Q: Which surface of the target does this antibody Fv cover? The target is bacterial small ribosomal subunit protein bS18.

Target sequence: MKEFYPRKKKICQMCAGKSVDYKDVPIITKYINDKGKILPRRMTGACALHQRHIAREVKRARFMGLIPFVK

Starting design: VH: QVELVQSGAEVKKPGESLKISCKGSGYTFTDYFIGWVRQAPGKGLEWMGIIDPELSLIRYSPSFQGQVTISADKSISTAYLQWSSLKASDTAMYYCARVTMETISYDLDYWGQGTLVTVSS VL: DIALTQPASVSGSPGQSITISCTGTSSVDLGNAYVSWYQQHPGKAPKLMIYEDSERPSGVSNRFSGSKSGNTASLTISGLQAEDEADYYCSSINVSTLTQVFGGGTKLTVL

Predicted complex (target, then binder):
Amino acid sequence: MKEFYPRKKKICQMCAGKSVDYKDVPIITKYINDKGKILPRRMTGACALHQRHIAREVKRARFMGLIPFVK
Amino acid sequence: QVELVQSGAEVKKPGESLKISCKGSGYTFTDYFIGWVRQAPGKGLEWMGIIDPELSLIRYSPSFQGQVTISADKSISTAYLQWSSLKASDTAMYYCARVTMETISYDLDYWGQGTLVTVSS
Amino acid sequence: DIALTQPASVSGSPGQSITISCTGTSSVDLGNAYVSWYQQHPGKAPKLMIYEDSERPSGVSNRFSGSKSGNTASLTISGLQAEDEADYYCSSINVSTLTQVFGGGTKLTVL
């Protein structure tokens, strides 16, 4: 018997055209948890390519002093 | 497979220029920052600076600002550390290292083998 | 220049636990920054052992643990083994300059 998966599937919003930029602090902070870590792909819905982009933008935001290093 | 290969050891005289290299392979070079660390003979580690090779964003430790130049050529996956005029006190081992994206700080997960620079008259 | 203070050396016997301390200076407040620890054997590049105060990278033995209280971080090595003999460095962020710094290093001697 085939197992059917009527699961809610997150789509990669960046593949759909959403822009994620380190200078947009409100958007960047949605991708980090309360300890400052980047949310896993299952929570972001991002594809592997765009998950790496999110990681770079978070690092750049910290580099520029726009978000803190501390929790 | 992630590998950082540094240029070979250098023996120089005071006043000479030098540019040493660090080539990254086994990963997408522009996805990660590269850091440089100095270790004088018998001494501890000193953080020199960091570069984002995609955007050419550079941050130096205050102790090294104006003393060295950090750069990168992303087309060949290579970072550089450069002196315009070497001093005997520049004698040290120089490491490049990759900044991990998995941590909050500038933590260094993969290190090059080091380049020994000896500056003596 | 030296932003984090570590003891110059510590020693222990095989099987014991030892603790290496790392204390912030006027330029680095460890209460406001995460701490990492690196191990360096002679002639080799350092290896990241602990990040974010207490997290271990994949492949690092659970004999290594990190903690932090106020302005002091600690690396604890339990079940001390001969191969643990190395130099250990703490590292953290100077939030004023947005630069990473290292402690002065601690030489661990195993008997």
């Amino acid at each position: 018997m085939k197992e059917f998966y009527p699961r809610k599937k997150k789509i990669c919003q960046m593949c759909a055209g959403k822009s994620v930029d380190y200078k947009d602090v409100p958007i960047i902070t949605k991708y980090i948890n309360d300890k400052g870590k980047i949310l896993p792909r299952r929570m972001t819905g991002a594809c592997a390519l765009h998950q790496r982009h999110i990681a770079r933008e978070v690092k750049r935001a910290r580099f520029m002093g726009l978000i803190p290093f501390v929790k | 497979q992630v590998e950082l290969v540094q240029s070979g050891a250098e023996v120089k005289k005071p006043g000479e220029s030098l540019k040493i290299s660090c080539k990254g392979s086994g990963y997408t070079f522009t996805d990660y920052f590269i850091g440089w660390v100095r270790q004088a003979p018998g001494k501890g580690l000193e953080w020199m600076g960091i570069i984002d090779p995609e955007l050419s964003l550079i941050r130096y430790s205050p102790s090294f600002q104006g003393q060295v130049t950090i750069s990168a050529d992303k087309s060949i996956s290579t970072a550089y550390l450069q002196w315009s005029s070497l001093k005997a006190s520049d004698t040290a081992m120089y490491y490049c290292a990759r900044v991990t994206m998995e941590t909050i700080s500038y933590d260094l997960d993969y290190w090059g083998q080091g380049t020994l620079v000896t500056v003596s008259s | 220049d030296i932003a984090l203070t570590q003891p110059a050396s510590v020693s222990g016997s095989p099987g014991q636990s030892i603790t290496i301390s790392c204390t912030g200076t006027s330029s680095v407040d460890l209460g406001n920054a995460y701490v990492s620890w690196y191990q360096q054997h002679p002639g080799k590049a350092p290896k990241l052992m602990i990040y974010e105060d207490s997290e271990r990278p994949s492949g690092v033995s659970n004999r290594f643990s990190g903690s932090k209280s106020g302005n002091t971080a600690s690396l604890t090595i339990s079940g001390l083994q001969a191969e643990d003999e190395a130099d250990y460095y703490c590292s953290s962020i100077n939030v004023s300059t947005l630069t990473q710094v290292f402690g002065g290093g601690t030489k661990l001697t195993v008997l």

A: It covers a basic helical face bearing R56, K59, R60, R62 and F63, along with loops around K37 and F69. Every statement here about structure or outcome rests on computation, with no experimental measurement behind it. HC and LC mark the binder's heavy and light chains, and unprefixed residues belong to the target. Numbering runs sequentially along each chain rather than following an antibody scheme.

Q: What does HC F33W + LC L98R do?

A: HC F33 rests against K59, R60 and F63, while LC L98 only grazes R62 through G65 and F69. The mutant ranks better than the start, and both substitutions carry forward. HC W33 keeps the same partners, and LC R98 hydrogen-bonds to the F63 backbone and lies against G65 and F69. LC Y34 also gains contact with K37. The broader ring and the new hydrogen bond may both help, but this mutant cannot separate them.

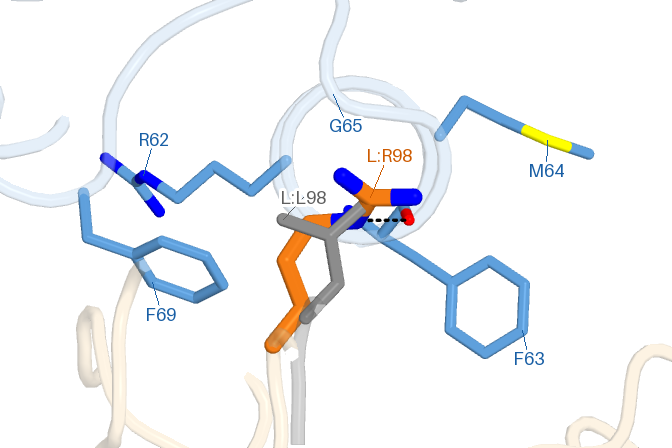
LC L98R is shown with the old side chain in gray, the new one in orange, and target R62, F63, M64, G65 and F69 in blue. In every panel, a dashed line is a polar contact in that particular model; the description keeps to bonds found in a majority of the models.

Q: How about HC W33Q?

A: The tryptophan spans K59, R60 and F63. With glutamine there, the design ranks worse than the best design so far. HC Q33 merely brushes K59 and F63, HC M101 trades K59 for R52, and HC L55 reaches Y22. An aromatic face probably covers F63 and the hydrocarbon stems of the basic residues better than a slim, polar side chain can.

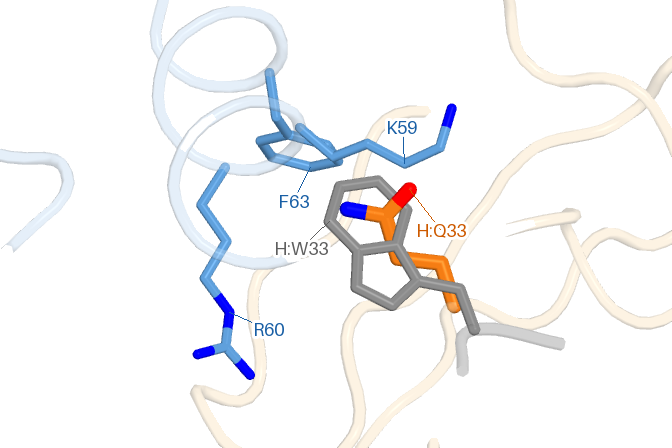
HC W33Q appears beside target K59, R60 and F63.

Q: What happens with HC D31Y + HC R59V + LC N32F?

A: HC D31 forms a salt bridge with R56, HC R59 lies against F63 and hydrogen-bonds to its backbone, and LC N32 skims V70. This mutant ranks far worse. It has no reliably predicted pose, so its contacts are unknown. Giving up the salt bridge and hydrogen bond is a plausible cause, though no single substitution can be blamed.

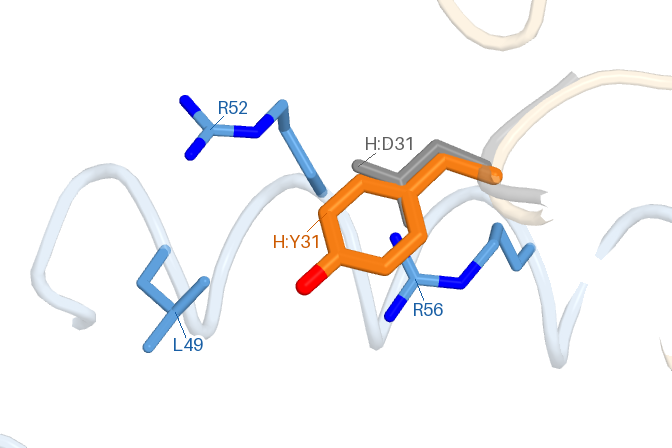
HC D31Y is overlaid on the earlier design's pose, near target L49, R52 and R56.

Q: And LC I93Y?

A: LC I93 sits against F69. Tyrosine ranks worse. It still meets F69, but LC R98 loses its contacts with G65 and F69, and a backbone hydrogen bond to K59 passes from HC T100 to HC I104. The larger ring may crowd its neighbours.

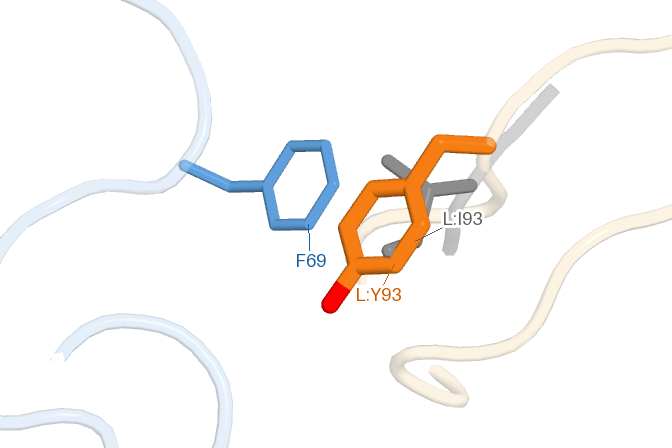
LC I93Y is drawn with target F69.

Q: What comes of HC Y106E + LC V95W?

A: Both original residues contact F69, and replacing them gives a design that ranks far worse. HC E106 touches F63 instead. LC W95 stays on F69, but HC I104 and LC R98 lose it, and HC D31 no longer packs against R56. Added charge, added bulk or both probably disturb the hydrophobic cluster around F69.

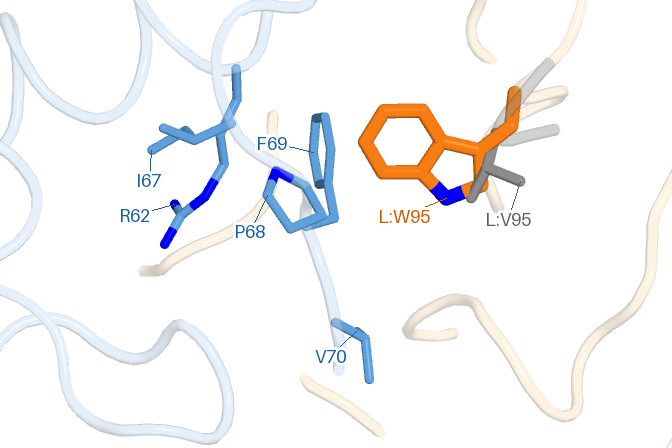
LC V95W is shown among target R62, I67, P68, F69 and V70.

Q: How does LC R98V fare?

A: The arginine hydrogen-bonds to the F63 backbone and leans on G65 and F69. The valine mutant ranks worse. It makes nonpolar contact with F63 and F69, while HC D31 loses its packing against R56. Valine's side chain cannot donate a hydrogen bond, which suggests that arginine's reach and polar tip matter here.

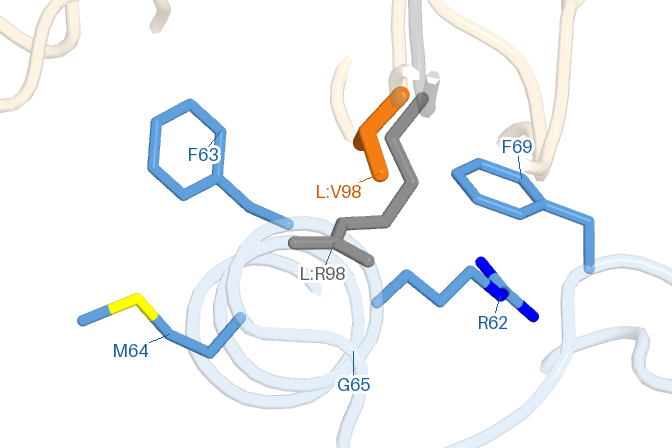
LC R98V faces target R62, F63, M64, G65 and F69.

Q: What about HC D31N + HC R59E + LC R98D?

A: HC D31 pairs with R56, and both binder arginines hydrogen-bond to the F63 backbone. The combination ranks far worse, and its placement on the target is uncertain. Asparagine lacks the charge for a salt bridge, and carboxylates cannot donate to a backbone carbonyl, so any of these changes could contribute. A basic target does not necessarily welcome acids everywhere.

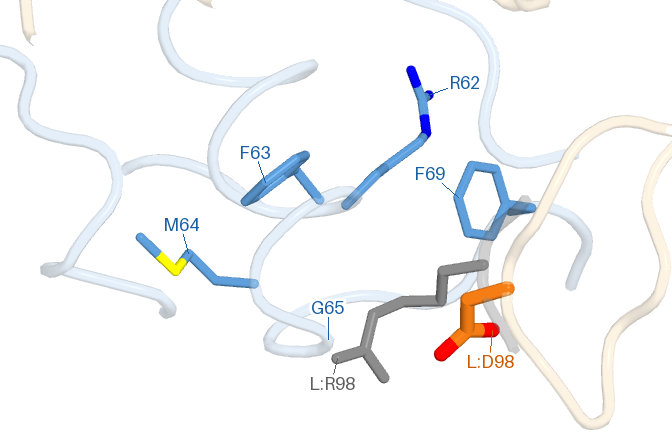
LC R98D is superimposed on the earlier design's pose, with target R62 through G65 and F69.

Q: Where does LC Y34F + LC E52I + LC R98K land?

A: LC Y34 hydrogen-bonds to the K35 backbone and touches K37 and V70. LC E52 forms a salt bridge with K37, and LC R98 bonds to the F63 backbone. The mutant ranks worse. LC F34 contacts K35, G36, F69 and V70, LC I52 contacts K37, and LC K98 contacts G65 and F69, but those polar interactions disappear. Packing apparently does not repay the loss, even with a new backbone hydrogen bond between HC E102 and I38.

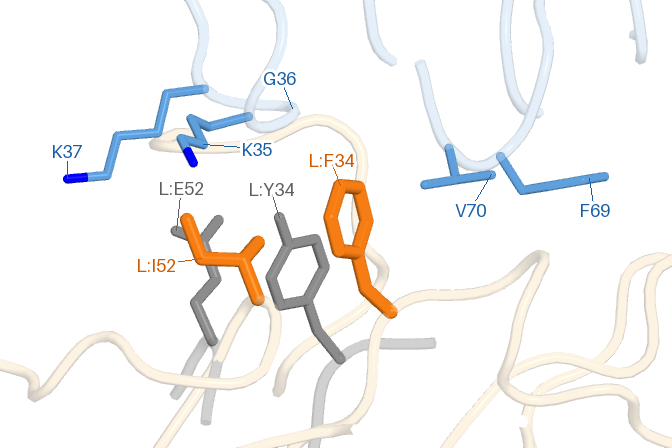
LC Y34F + LC E52I is shown with target K35, G36, K37, F69 and V70.

Q: What is the effect of HC I104V?

A: The isoleucine nestles among G36, K37, R62 and F69. Valine ranks better and joins the best design so far. It keeps K37, R62 and F69 and gives up G36. The shorter branched side chain may fit more comfortably, although no new contact explains the gain.

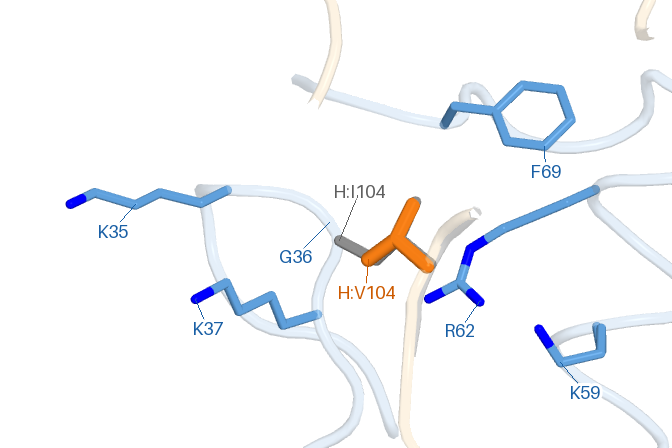
HC I104V sits among target K35, G36, K37, K59, R62 and F69.

Q: And HC S105Q?

A: HC S105 hydrogen-bonds to K59 through its backbone. This substitution ranks worse. Glutamine preserves that bond, and HC V104 even gains a backbone hydrogen bond to R62, so the contacts do not account for the decline.

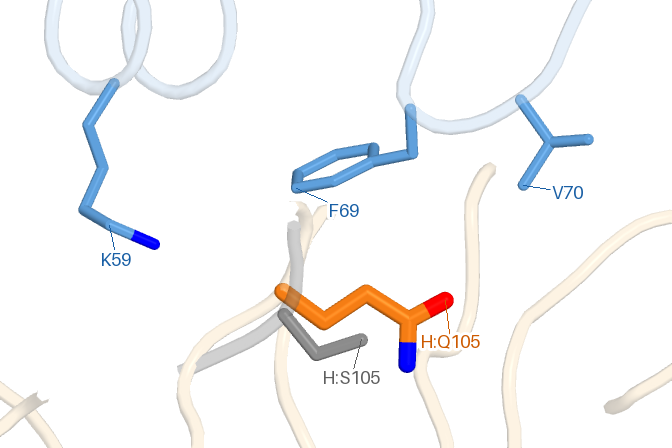
HC S105Q appears with target K59, F69 and V70.

Q: How does LC G31R + LC N32D compare?

A: LC G31 has no persistent target contact, and LC N32 only skims V70. The ranking is essentially unchanged, so neither substitution is kept. The new residues are just as uninvolved, which probably explains why their charges matter little.

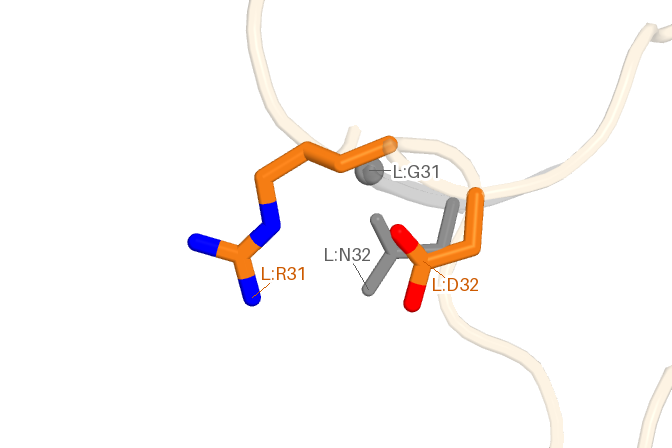
LC G31R + LC N32D is shown with no target residue close enough to draw.

Q: What about HC S105Q + LC N32D + LC V95S?

A: The HC S105 backbone bonds to K59, while LC N32 and LC V95 lightly touch V70 and F69, respectively. Together the substitutions rank worse. The K59 bond and the light touch on V70 persist, but LC S95 has no lasting contact. HC S105Q already ranks worse alone, so the lost F69 contact need not be the cause.

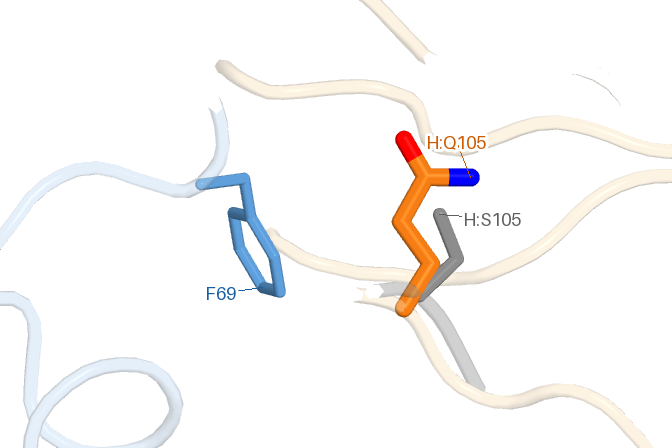
HC S105Q is drawn beside target F69.

Q: What does HC T100N do?

A: HC T100 also uses its backbone to hydrogen-bond to K59. Asparagine here ranks far worse, and no dependable pose emerges. The branched threonine might support the shape of the HC CDR3 loop in this sequence context, but there are no contacts to confirm that.

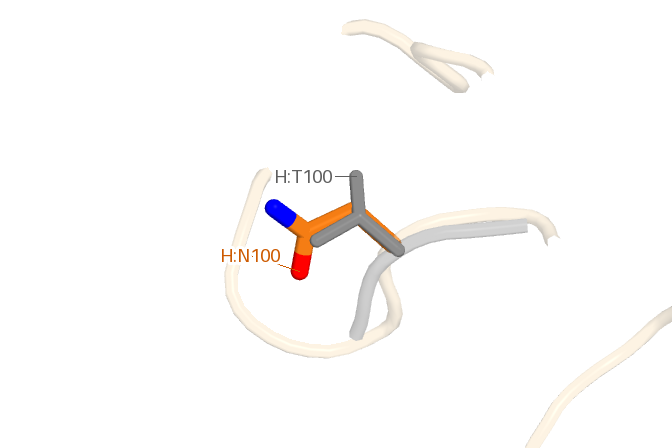
HC T100N is laid over the earlier design's pose, with no target residue near enough to show.

Q: And HC T100N + HC S105Q + LC A33V?

A: Both HC residues bond to K59 through their backbones, and LC A33 grazes V70. This mutant ranks better, and all three substitutions carry forward. The K59 bonds remain, and LC V33 still only grazes V70. HC Y106 now contacts K59, while LC N32 takes over V70 from LC Y34 and forms a backbone-to-backbone hydrogen bond with K71.

Each HC substitution is unfavorable alone, so the effects appear to depend on one another, perhaps through small loop adjustments. LC A33V is not tested by itself and cannot take the credit.

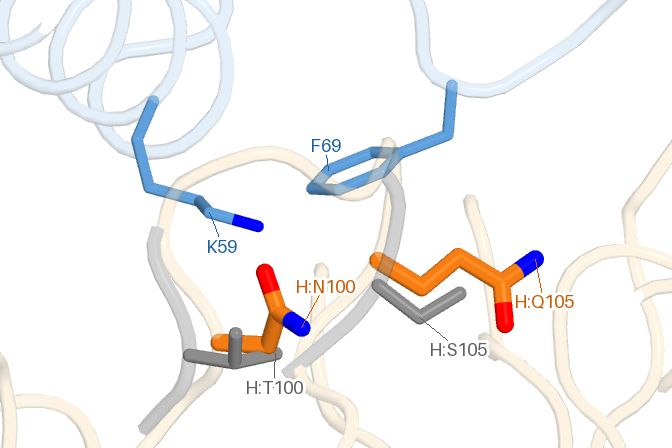
HC T100N + HC S105Q is shown with target K59 and F69.

Q: What happens with HC I58P + LC E55D + LC V95W?

A: HC I58 brushes F63, LC E55 forms a salt bridge with K37, and LC V95 skims F69 and V70. The result ranks far worse than the best design so far. HC P58 and LC D55 make no stable target contact, LC W95 presses on F69, and the pose moves. HC W33 and HC I50 gain M64, and HC W47 gains F63. However, HC W33 loses K59, HC D31 loses its packing against R56, and the salt bridge from HC D52 to R60 breaks. Proline's rigidity, aspartate's shorter reach or tryptophan's bulk could each be responsible.

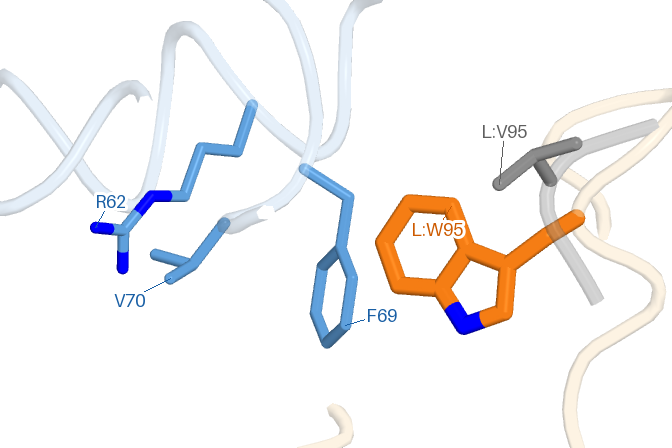
LC V95W appears next to target R62, F69 and V70.

Q: How does HC W33E fare?

A: The tryptophan covers K59, R60 and F63. Glutamate ranks far worse. It scarcely reaches K59, and its neighbours suffer too: HC I50 loses F63, HC L57 loses M64, and HC M101 leaves K59 for R52 and A55. A new salt bridge from HC D31 to R52 does not compensate. As with glutamine, the likely problem is the missing aromatic surface, despite the positive charges nearby.

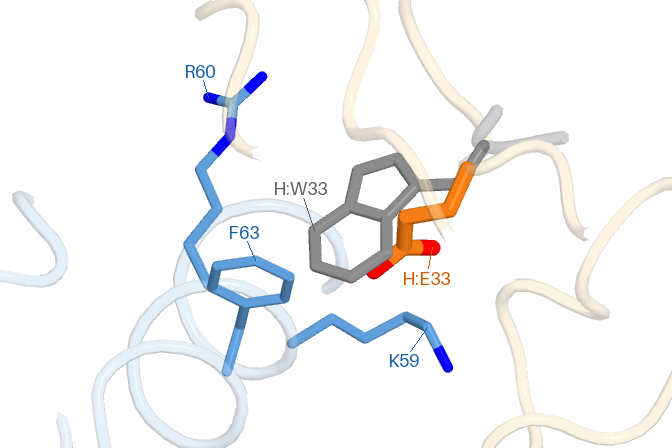
HC W33E is drawn against target K59, R60 and F63.

Q: Which design is best overall?

A: It carries HC F33W + HC T100N + HC I104V + HC S105Q + LC A33V + LC L98R. It ranks far better than the start, and its interface is predicted with confidence.

Final design: VH: QVELVQSGAEVKKPGESLKISCKGSGYTFTDYWIGWVRQAPGKGLEWMGIIDPELSLIRYSPSFQGQVTISADKSISTAYLQWSSLKASDTAMYYCARVNMETVQYDLDYWGQGTLVTVSS VL: DIALTQPASVSGSPGQSITISCTGTSSVDLGNVYVSWYQQHPGKAPKLMIYEDSERPSGVSNRFSGSKSGNTASLTISGLQAEDEADYYCSSINVSTRTQVFGGGTKLTVL

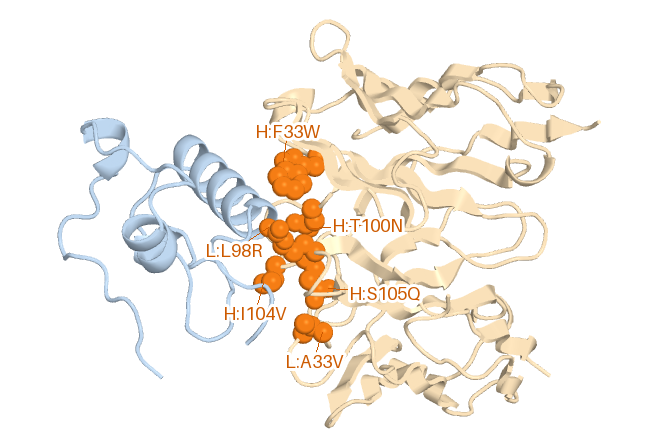
The whole final complex shows the target in pale blue, the binder in pale orange, and side chains that differ from the start as orange spheres.

Q: What does this target want from a binder?

A: The predictions favor an aromatic residue at HC 33, over K59, R60 and F63, with nonpolar support from HC I50, HC L55 and HC L57. They favor arginine at LC 98, which joins HC R59 in hydrogen-bonding to the F63 backbone. Around F69, the preferred arrangement combines HC Y106 with compact hydrophobic residues at HC 104 and LC 93.

In the best model, acids sit where they have specific partners: HC D31 with R56, HC D52 with R60, and LC E52 and LC E55 with K37. LC Y34 bonds to the K35 backbone. The HC CDR3 backbone holds K59, and HC N100 and HC Q105 are favored only in combination, alongside LC V33.

The predictions argue against glutamine or glutamate at HC 33, tyrosine at LC 93 and valine at LC 98. With less certainty, because the evidence comes from combined substitutions, they also discourage tryptophan at LC 95 and trading established salt bridges or hydrogen bonds for nonpolar contact.